# Reading the interface of a minibinder for mouse Testis-expressed protein 30

A serine in a loop, flanked in sequence by an arginine and a methionine, marked the site on mouse Testis-expressed protein 30 where a 73-residue minibinder was placed. All structures and binding effects described here came from computation, and none from measurement.

Target sequence: MSHTEVKLKIPFGNKLLDAVCLVPNKNIAYGIILTHGASGDMNLPHLMSLASHLASHGFFCLRFTCKGLNIVHRIKAYKAVLNYLKTSGEYKLAGVFLGGRSMGSRAAASVMCHTEPDDADDFVRGLICISYPLHHPKQQHKLRDEDLFRIKDPVLFVSGSADEMCEKNLLEKVAQKMQAPSKIHWIEKANHSMAVKGRSTNDVFKEINTQILFWIQEITEMDKK

Starting binder: SFASKWSDDDLMEVFAFLIEAFNPNFDEDDEELNMRMFKEFKKLNDAEYDALLAEANEARRRNRAAAEADDSD

Co-folded model of the target and the binder:
Amino acid sequence: MSHTEVKLKIPFGNKLLDAVCLVPNKNIAYGIILTHGASGDMNLPHLMSLASHLASHGFFCLRFTCKGLNIVHRIKAYKAVLNYLKTSGEYKLAGVFLGGRSMGSRAAASVMCHTEPDDADDFVRGLICISYPLHHPKQQHKLRDEDLFRIKDPVLFVSGSADEMCEKNLLEKVAQKMQAPSKIHWIEKANHSMAVKGRSTNDVFKEINTQILFWIQEITEMDKK
Amino acid sequence: SFASKWSDDDLMEVFAFLIEAFNPNFDEDDEELNMRMFKEFKKLNDAEYDALLAEANEARRRNRAAAEADDSD
Repeated sequence: MSHTEVKLKIPFGNKLLDAVCLVPNKNIAYGIILTHGASGDMNLPHLMSLASHLASHGFFCLRFTCKGLNIVHRIKAYKAVLNYLKTSGEYKLAGVFLGGRSMGSRAAASVMCHTEPDDADDFVRGLICISYPLHHPKQQHKLRDEDLFRIKDPVLFVSGSADEMCEKNLLEKVAQKMQAPSKIHWIEKANHSMAVKGRSTNDVFKEINTQILFWIQEITEMDKK
Repeated sequence: SFASKWSDDDLMEVFAFLIEAFNPNFDEDDEELNMRMFKEFKKLNDAEYDALLAEANEARRRNRAAAEADDSD
């Protein structure tokens, strides 16, 4: 096995968040935090597939569950998980990427949205948004983009070109206006769930996972100098 | 109906957008209440859905106006 699975509970107020870490069997320098969207939990097939893929390439991967539909609650839980990794000392991570699917990516983006100077806190290295829910399907003129404009670290969007909650042209315009270096990888004809007529679920997951791994490696290979 | 076009997972993402407008400062979550409300949300016809969306937009405008007033002075 290229990694070990570790189950844990992370303190969050008077509650405990369920989490699973995939811990590479080799030296670890960087990690990724991943969470689910409005429904489901940390065991969503794609999150498991992505975490396994990244761990097999030497990245620490933490997935966590935070049930709830309130974005403020989800942001606070995500911050608790990040703080746990920052202060734990167990894995000695040089940095982490924040990520998630749908509502989980919105929570991750908000956590990235700090007013502190970047030179004081280099631990968070970038943001990965899978199916970022930019707008309501019937309200394309009302965008969830304010936090994106405050992010300074690199951002990767992986989104379906047929996603009714994220119009291609609108996300491209937002990305052009962001101060952060940003990249969008479009999954051709994919909807919000990353379903593509005529493609298997595993085939789509492989494309997404490959693009995320490549992007993370580009950023972390630069840090090796 | 609007709801019947979506998987429950995707519809839950749409529902989360709407409830955000009504509870901007709420930082706790009642999973049982959310699921009961989601079940009722799934039953809405198109006119009821459009009315709910309009109410959410009005609530969002109120939240922004309140935030700008606190920041501007």

The binder's first helix lay across that serine, target Ser102. The loop after the helix ran along target Lys67 to Lys76, while the N-terminal loop and third helix approached the target loop around His136. Each round applied substitutions to the template, the best design up to that point.

## The first helix and the loop beyond it

In round 1, according to the structural model, serine in place of binder Met12, tyrosine in place of Glu28 and methionine in place of Asn34 decreased binding. Met12 had rested against target Ala38, Ser39 and Leu69, whereas serine reached only Ala38. Binder position 34 also drew back from target Leu69, so the combined uncovering of that leucine may have been the cost. The starting design remained the template.

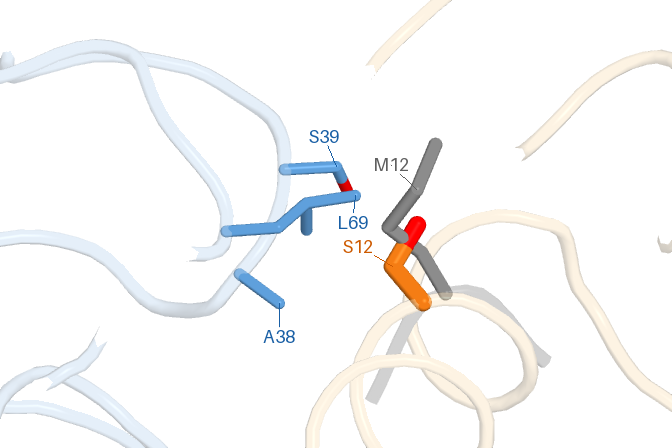
Serine (orange) in place of binder Met12 (gray), with target Ala38, Ser39 and Leu69 in blue. In every panel, a dashed line is a polar contact in that particular model; the text goes by what most predictions agree on, which may be fewer bonds.

For round 2, valine in place of binder Met12 and phenylalanine in place of Asp29, the predicted effect on binding was roughly null, and neither was kept. Valine preserved the methionine's packing partners. Phenylalanine gave up hydrogen bonds to the backbone of target Leu69 and Asn70 but lay against Lys67, Gly68 and His73, perhaps an even trade.

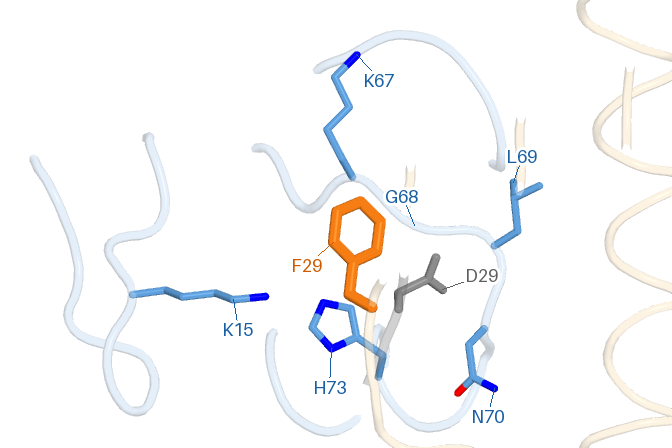
Phenylalanine in place of binder Asp29, with target Lys67, Gly68, Leu69, Asn70 and His73.

In round 3, serine in place of binder Phe17 and aspartate in place of Arg64 seemed to leave predicted affinity intact, and the template stood. The ring had contacted target Pro133, His135, His136, Arg144 and Met165. Serine's hydroxyl instead hydrogen-bonded to His136 and Arg144, which may have offset the lost packing. Binder position 64 only grazed the target in either form.

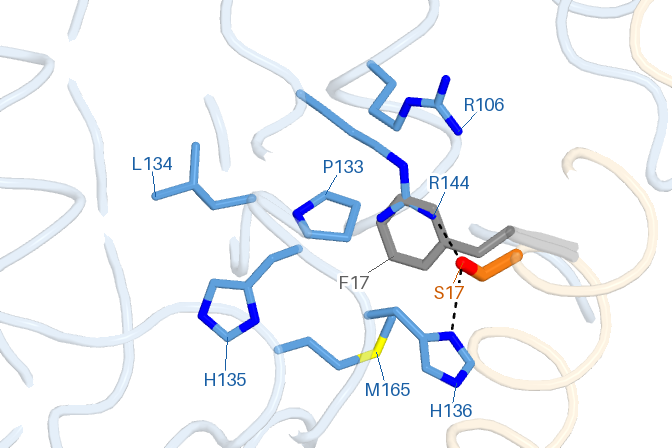
Serine in place of binder Phe17, with target Pro133, His135, His136, Arg144 and Met165.

As modelled in round 4, asparagine in place of both binder Met12 and Arg64 left binding essentially unaffected, and the pair was set aside. Binder Asn12 exchanged nonpolar packing for a hydrogen bond to target Ser39, while Asn64 found no lasting partner. Losing the methionine's contact with target Leu69 was therefore unlikely to explain round 1 by itself.

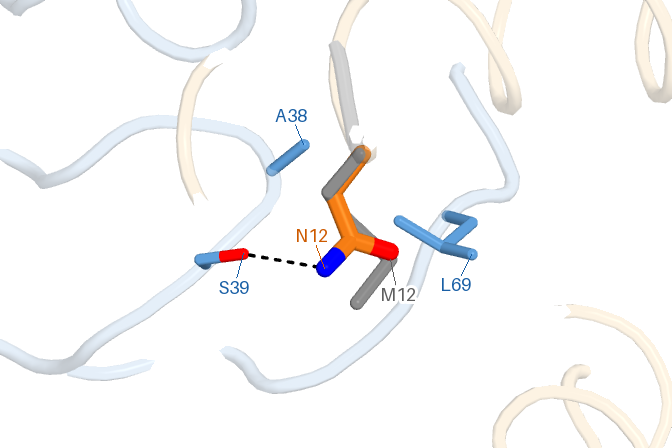
Asparagine in place of binder Met12, with target Ala38, Ser39 and Leu69.

Round 5 put histidine in place of binder Asp27, tryptophan in place of Asp29 and tyrosine in place of Arg64. The computed effect on binding was slightly unfavorable, and none was retained. Position 27 lost its salt bridge to target Lys76 and its backbone hydrogen bond to His73. The tryptophan leaned on target Asn70 without reproducing the aspartate's hydrogen bonds. Weaker polar anchoring of the loop was a plausible cause.

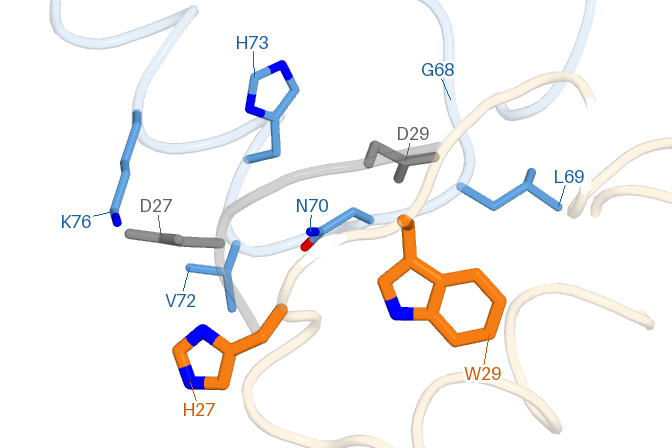
Tryptophan in place of binder Asp29 and histidine in place of Asp27, with target Asn70, His73 and Lys76.

## The flanks of the site and the N-terminal loop

In round 6, aspartate in place of both binder Glu31 and Asn57 appeared to leave modelled affinity about the same, so the template did not change. The shorter acid at position 31, in the second helix, no longer reached target Lys67. Binder Asp57, in the third helix, maintained the hydrogen bond to target Gln139.

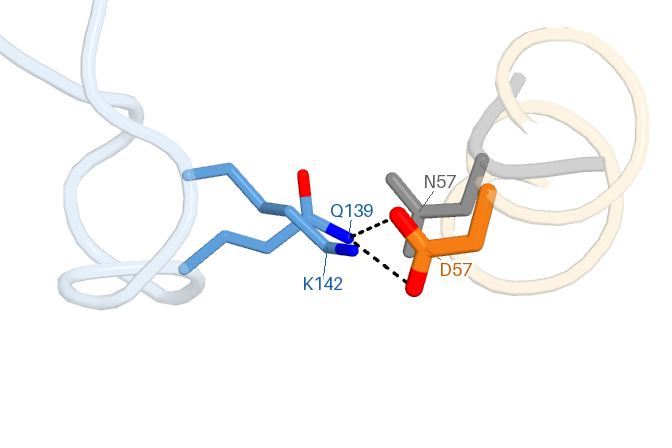
Aspartate in place of binder Asn57, with target Gln139 and Lys142.

According to the model for round 7, glutamine in place of binder Ser7 and tyrosine in place of Asp10 made little difference to binding, and neither was adopted. Asp10 had formed a salt bridge with target Arg101 and a hydrogen bond with Ser193. Tyrosine hydrogen-bonded to target Glu164 and lay against Met165 and His192, while binder Asp9 paired with the arginine, possibly compensating. The glutamine made no stable contact.

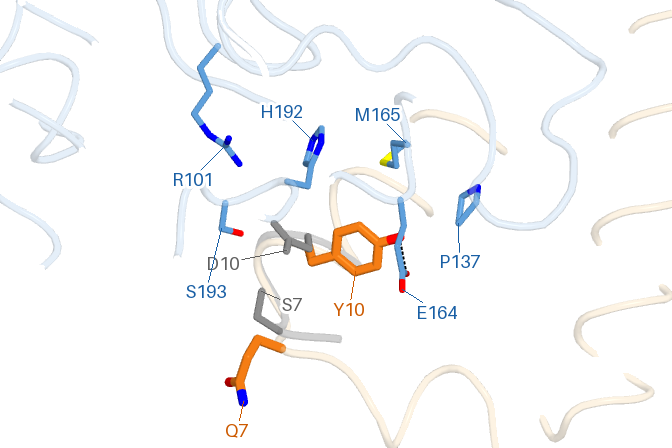
Tyrosine in place of binder Asp10 and glutamine in place of Ser7, with target Arg101, Glu164, His192 and Ser193.

For round 8, tyrosine in place of both binder Phe2 and Asp27, the predicted effect on binding was slightly adverse, and the template stayed. Binder Tyr2 held on to target Lys138 but not Pro137, and binder Tyr27 could not supply the salt bridge to target Lys76. The parallel with round 5 suggested that an acid suited position 27, although neither round isolated it.

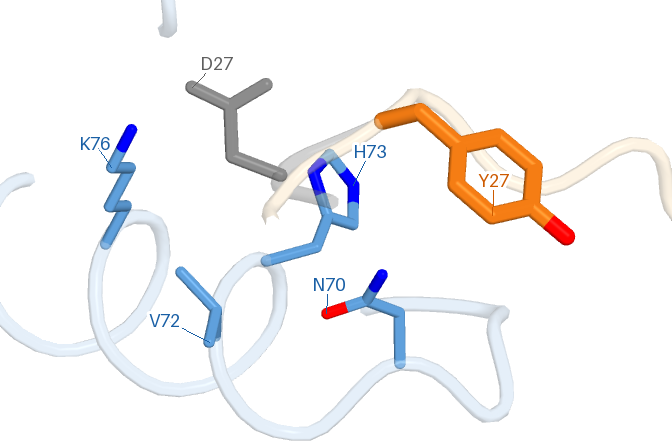
Tyrosine in place of binder Asp27, with target Asn70, Val72, His73 and Lys76.

In round 9, lysine in place of binder Phe2 and histidine in place of Leu18 seemed to leave computed affinity largely intact, and neither went forward. The lysine brought a positive charge close to target Lys138, while the histidine gained a hydrogen bond to target His136. The repulsion and the new bond may have cancelled.

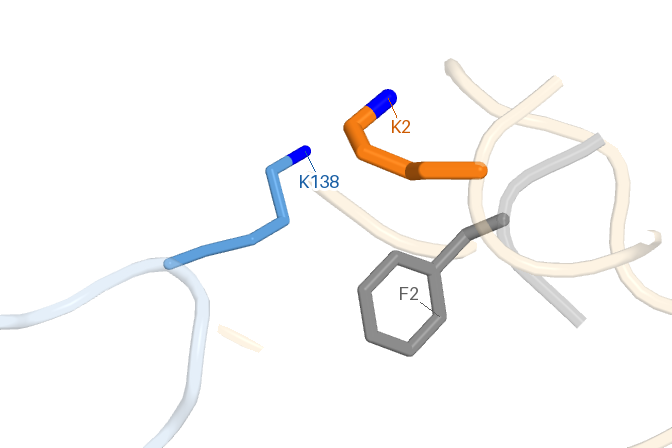
Lysine in place of binder Phe2, with target Lys138 and the old binder laid onto the new pose.

In the structural model for round 10, phenylalanine in place of binder Trp6 and aspartate in place of Glu28 increased binding, and this variant became the template. The smaller ring met the same target residues, Pro137 and Glu164, and the shortened acid had no persistent partner. Binder Phe2 picked up target His136, but the contacts offered no clear explanation for the gain.

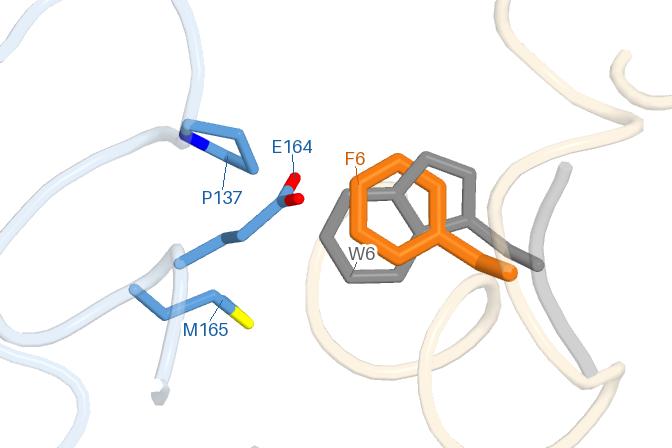
Phenylalanine in place of binder Trp6, with target Pro137, Glu164 and Met165.

## The target's Leu69 loop and the binder's third helix

Round 11 put isoleucine in place of binder Phe15 and threonine in place of Asp28. The effect on predicted binding was unfavorable, and both were dropped. Phe15 had lain against target Leu69, which the shorter, branched isoleucine did not reliably reach, and the threonine only brushed target His73. As in round 1, reduced cover over the leucine was a possible cause.

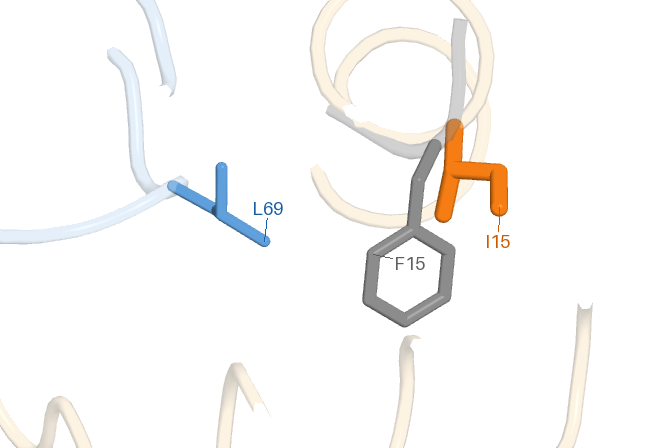
Isoleucine in place of binder Phe15, with target Leu69.

In round 12, alanine in place of binder Phe26 and aspartate in place of Asn57 seemed to enhance predicted affinity slightly, and both entered the template. Asp57 kept the hydrogen bond to target Gln139 and added a salt bridge to Lys142. Near the alanine, binder Asp29 and the backbone of Asp28 gained hydrogen bonds to target Asn70. Binder Asp57 had come with neither the bridge nor a gain in round 6, so any benefit probably depended on its context.

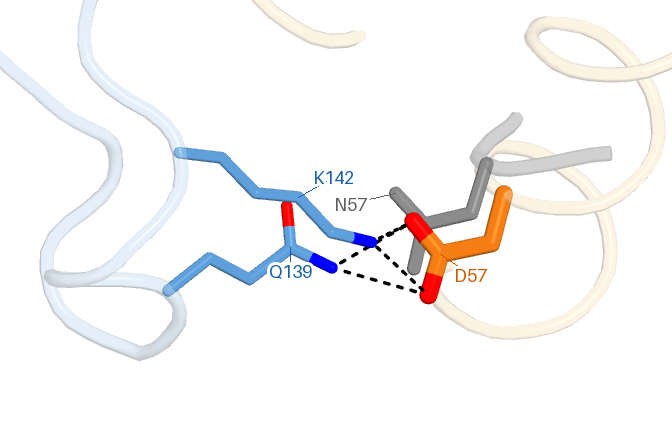
Aspartate in place of binder Asn57, with target Gln139 and Lys142.

As modelled in round 13, tyrosine in place of binder Asn25 and histidine in place of Leu53 decreased binding, and the template was left alone. Position 25 stayed at the fringe of target Val72. The histidine retained contact with target His136 and Lys138, added Gln139 and hydrogen-bonded to the Lys138 backbone, so local contacts did not explain the decline. Elsewhere, binder Glu20 lost its salt bridge to target Arg144, which may have contributed.

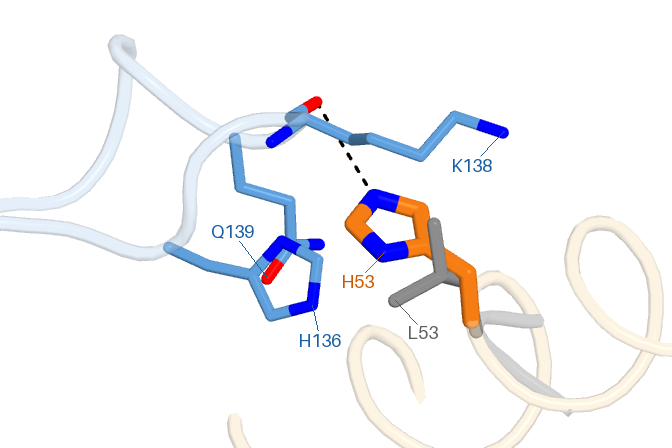
Histidine in place of binder Leu53, with target His136, Lys138 and Gln139.

## The pocket at target Ser102 and its rim

For round 14, glycine in place of binder Glu13 and glutamine in place of Tyr49, the computed effect on binding was close to null, and neither was kept. Glu13 had paired with target Arg101 and hydrogen-bonded to Ser102 and the backbone of Ala38 and Met103. Glycine surrendered these bonds, and glutamine lost the tyrosine's hold on target His136 and Lys138. The contacts did not show why such losses were tolerated, though the price of stripping water from a carboxylate can offset its bonds.

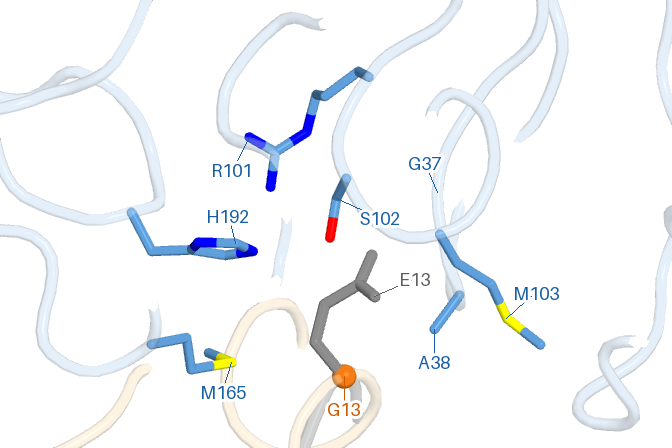
Glycine in place of binder Glu13, with target Ala38, Arg101, Ser102 and Met103.

In round 15, leucine in place of binder Ala3, serine in place of Phe17 and glycine in place of Asp29 appeared to leave modelled affinity intact, and the template stood. Serine again hydrogen-bonded to target His136 and Arg144, and position 3 remained off the interface. Glycine shed the aspartate's contacts, suggesting, with round 2, that binder Asp29 was dispensable.

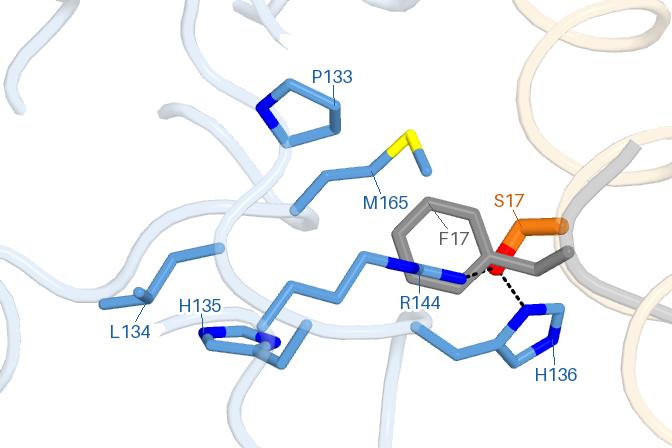
Serine in place of binder Phe17, with target Pro133, His135, His136, Arg144 and Met165.

According to the model for round 16, phenylalanine in place of binder Glu13 and leucine in place of Asp28 decreased binding sharply, and both were discarded. The binder could not be placed reliably on the target, so no new contacts could be read. Since glycine had been tolerated at position 13, a bulky ring crowding the polar pocket was a likelier cause than loss of the acid, though the leucine may also have mattered.

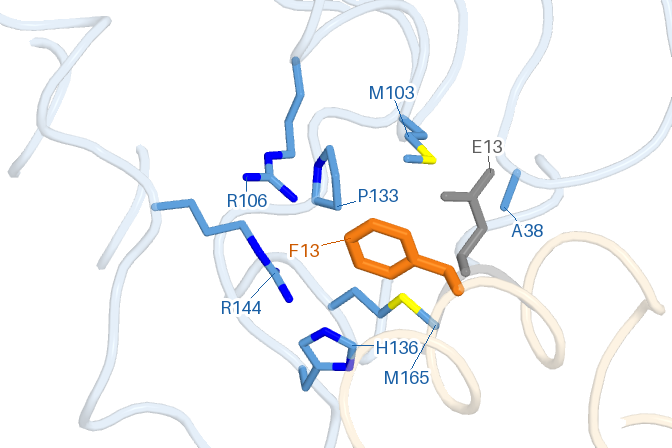
Phenylalanine in place of binder Glu13, with target Ala38, Met103, Arg106 and Met165.

In round 17, isoleucine in place of binder Val14, phenylalanine in place of Asn23 and glutamate in place of Arg60 seemed to enhance predicted affinity, and all three joined the template. Arg60 had hydrogen-bonded to target Gln139 but sat near the positive charges of Lys142 and Arg144. Glutamate formed a salt bridge with Lys142 instead. Isoleucine kept valine's partners, target His136, Pro137 and Met165, and phenylalanine merely skimmed Asn70. Charge reversal was the most evident explanation, but it was not tested alone.

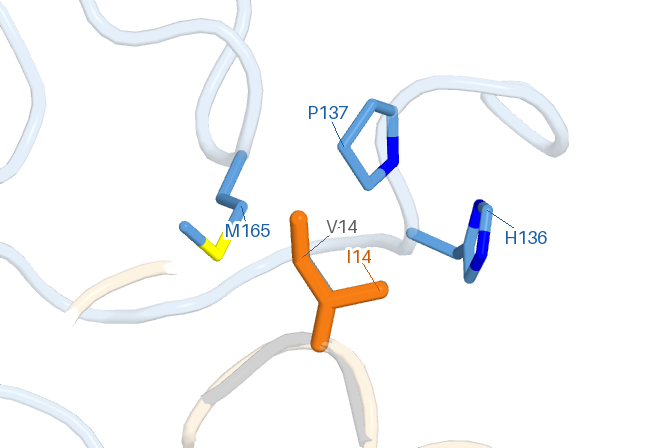
Isoleucine in place of binder Val14, with target His136, Pro137 and Met165.

For round 18, methionine in place of binder Asp10 and histidine in place of Phe17, the predicted effect on binding was about null, and neither was carried forward. Methionine settled against target Glu164, Met165 and His192, while binder Asp9 again took over the salt bridge to target Arg101. Histidine preserved the ring contacts with target His135, His136 and Arg144, which may have sufficed.

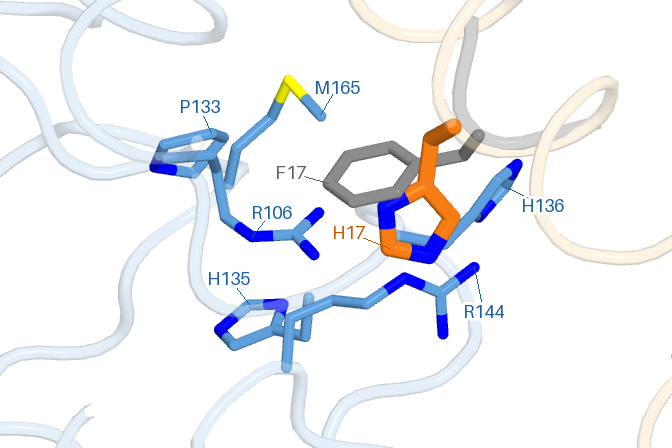
Histidine in place of binder Phe17, with target Pro133, His135, His136, Arg144 and Met165.

## The whole interface

The round 17 template ranked highest in the series, with predicted binding far better than at the start. It differed from the starting binder by Phe6, Ile14, Phe23, Ala26, Asp28, Asp57 and Glu60.

Final binder: SFASKFSDDDLMEIFAFLIEAFFPNADDDDEELNMRMFKEFKKLNDAEYDALLAEADEAERRNRAAAEADDSD

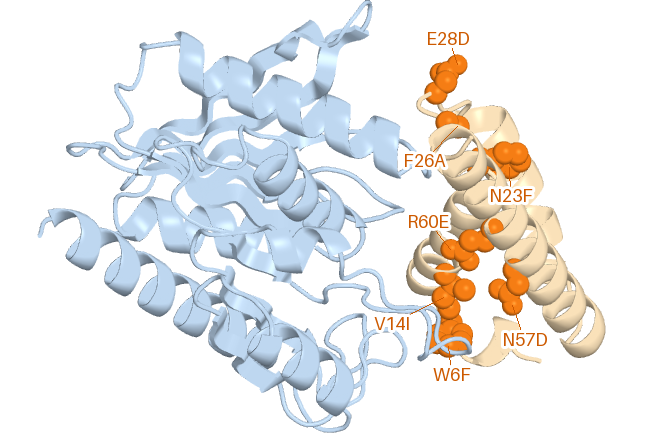
The final complex, with the target pale blue, the binder pale orange and side chains that differ from the start as orange spheres.

The predictions favored a binder with nonpolar side chains over the target's hydrophobic patches: Phe15 and Met12 (or valine) against target Leu69, Phe6 against target Pro137, and Ile14 against target Pro137 and Met165. They also favored acids facing the site's basic residues, with binder Glu20 at target Arg106 and Arg144, binder Asp27 at target Lys76, binder Asp57 and Glu60 at target Lys142, and an acid within reach of target Arg101. Binder Glu13 occupied the polar pocket, though glycine was tolerated there. Binder position 17 accepted a ring or a small hydrogen-bonding side chain, and positions 10 and 29 were permissive.

Because substitutions always came in groups, the preferences at single positions remained inferences. On that footing, the predictions argued against a bulky ring at binder position 13, histidine at 53, a positive charge at 60, loss of the acids at 27 and 28, and thinner packing over target Leu69.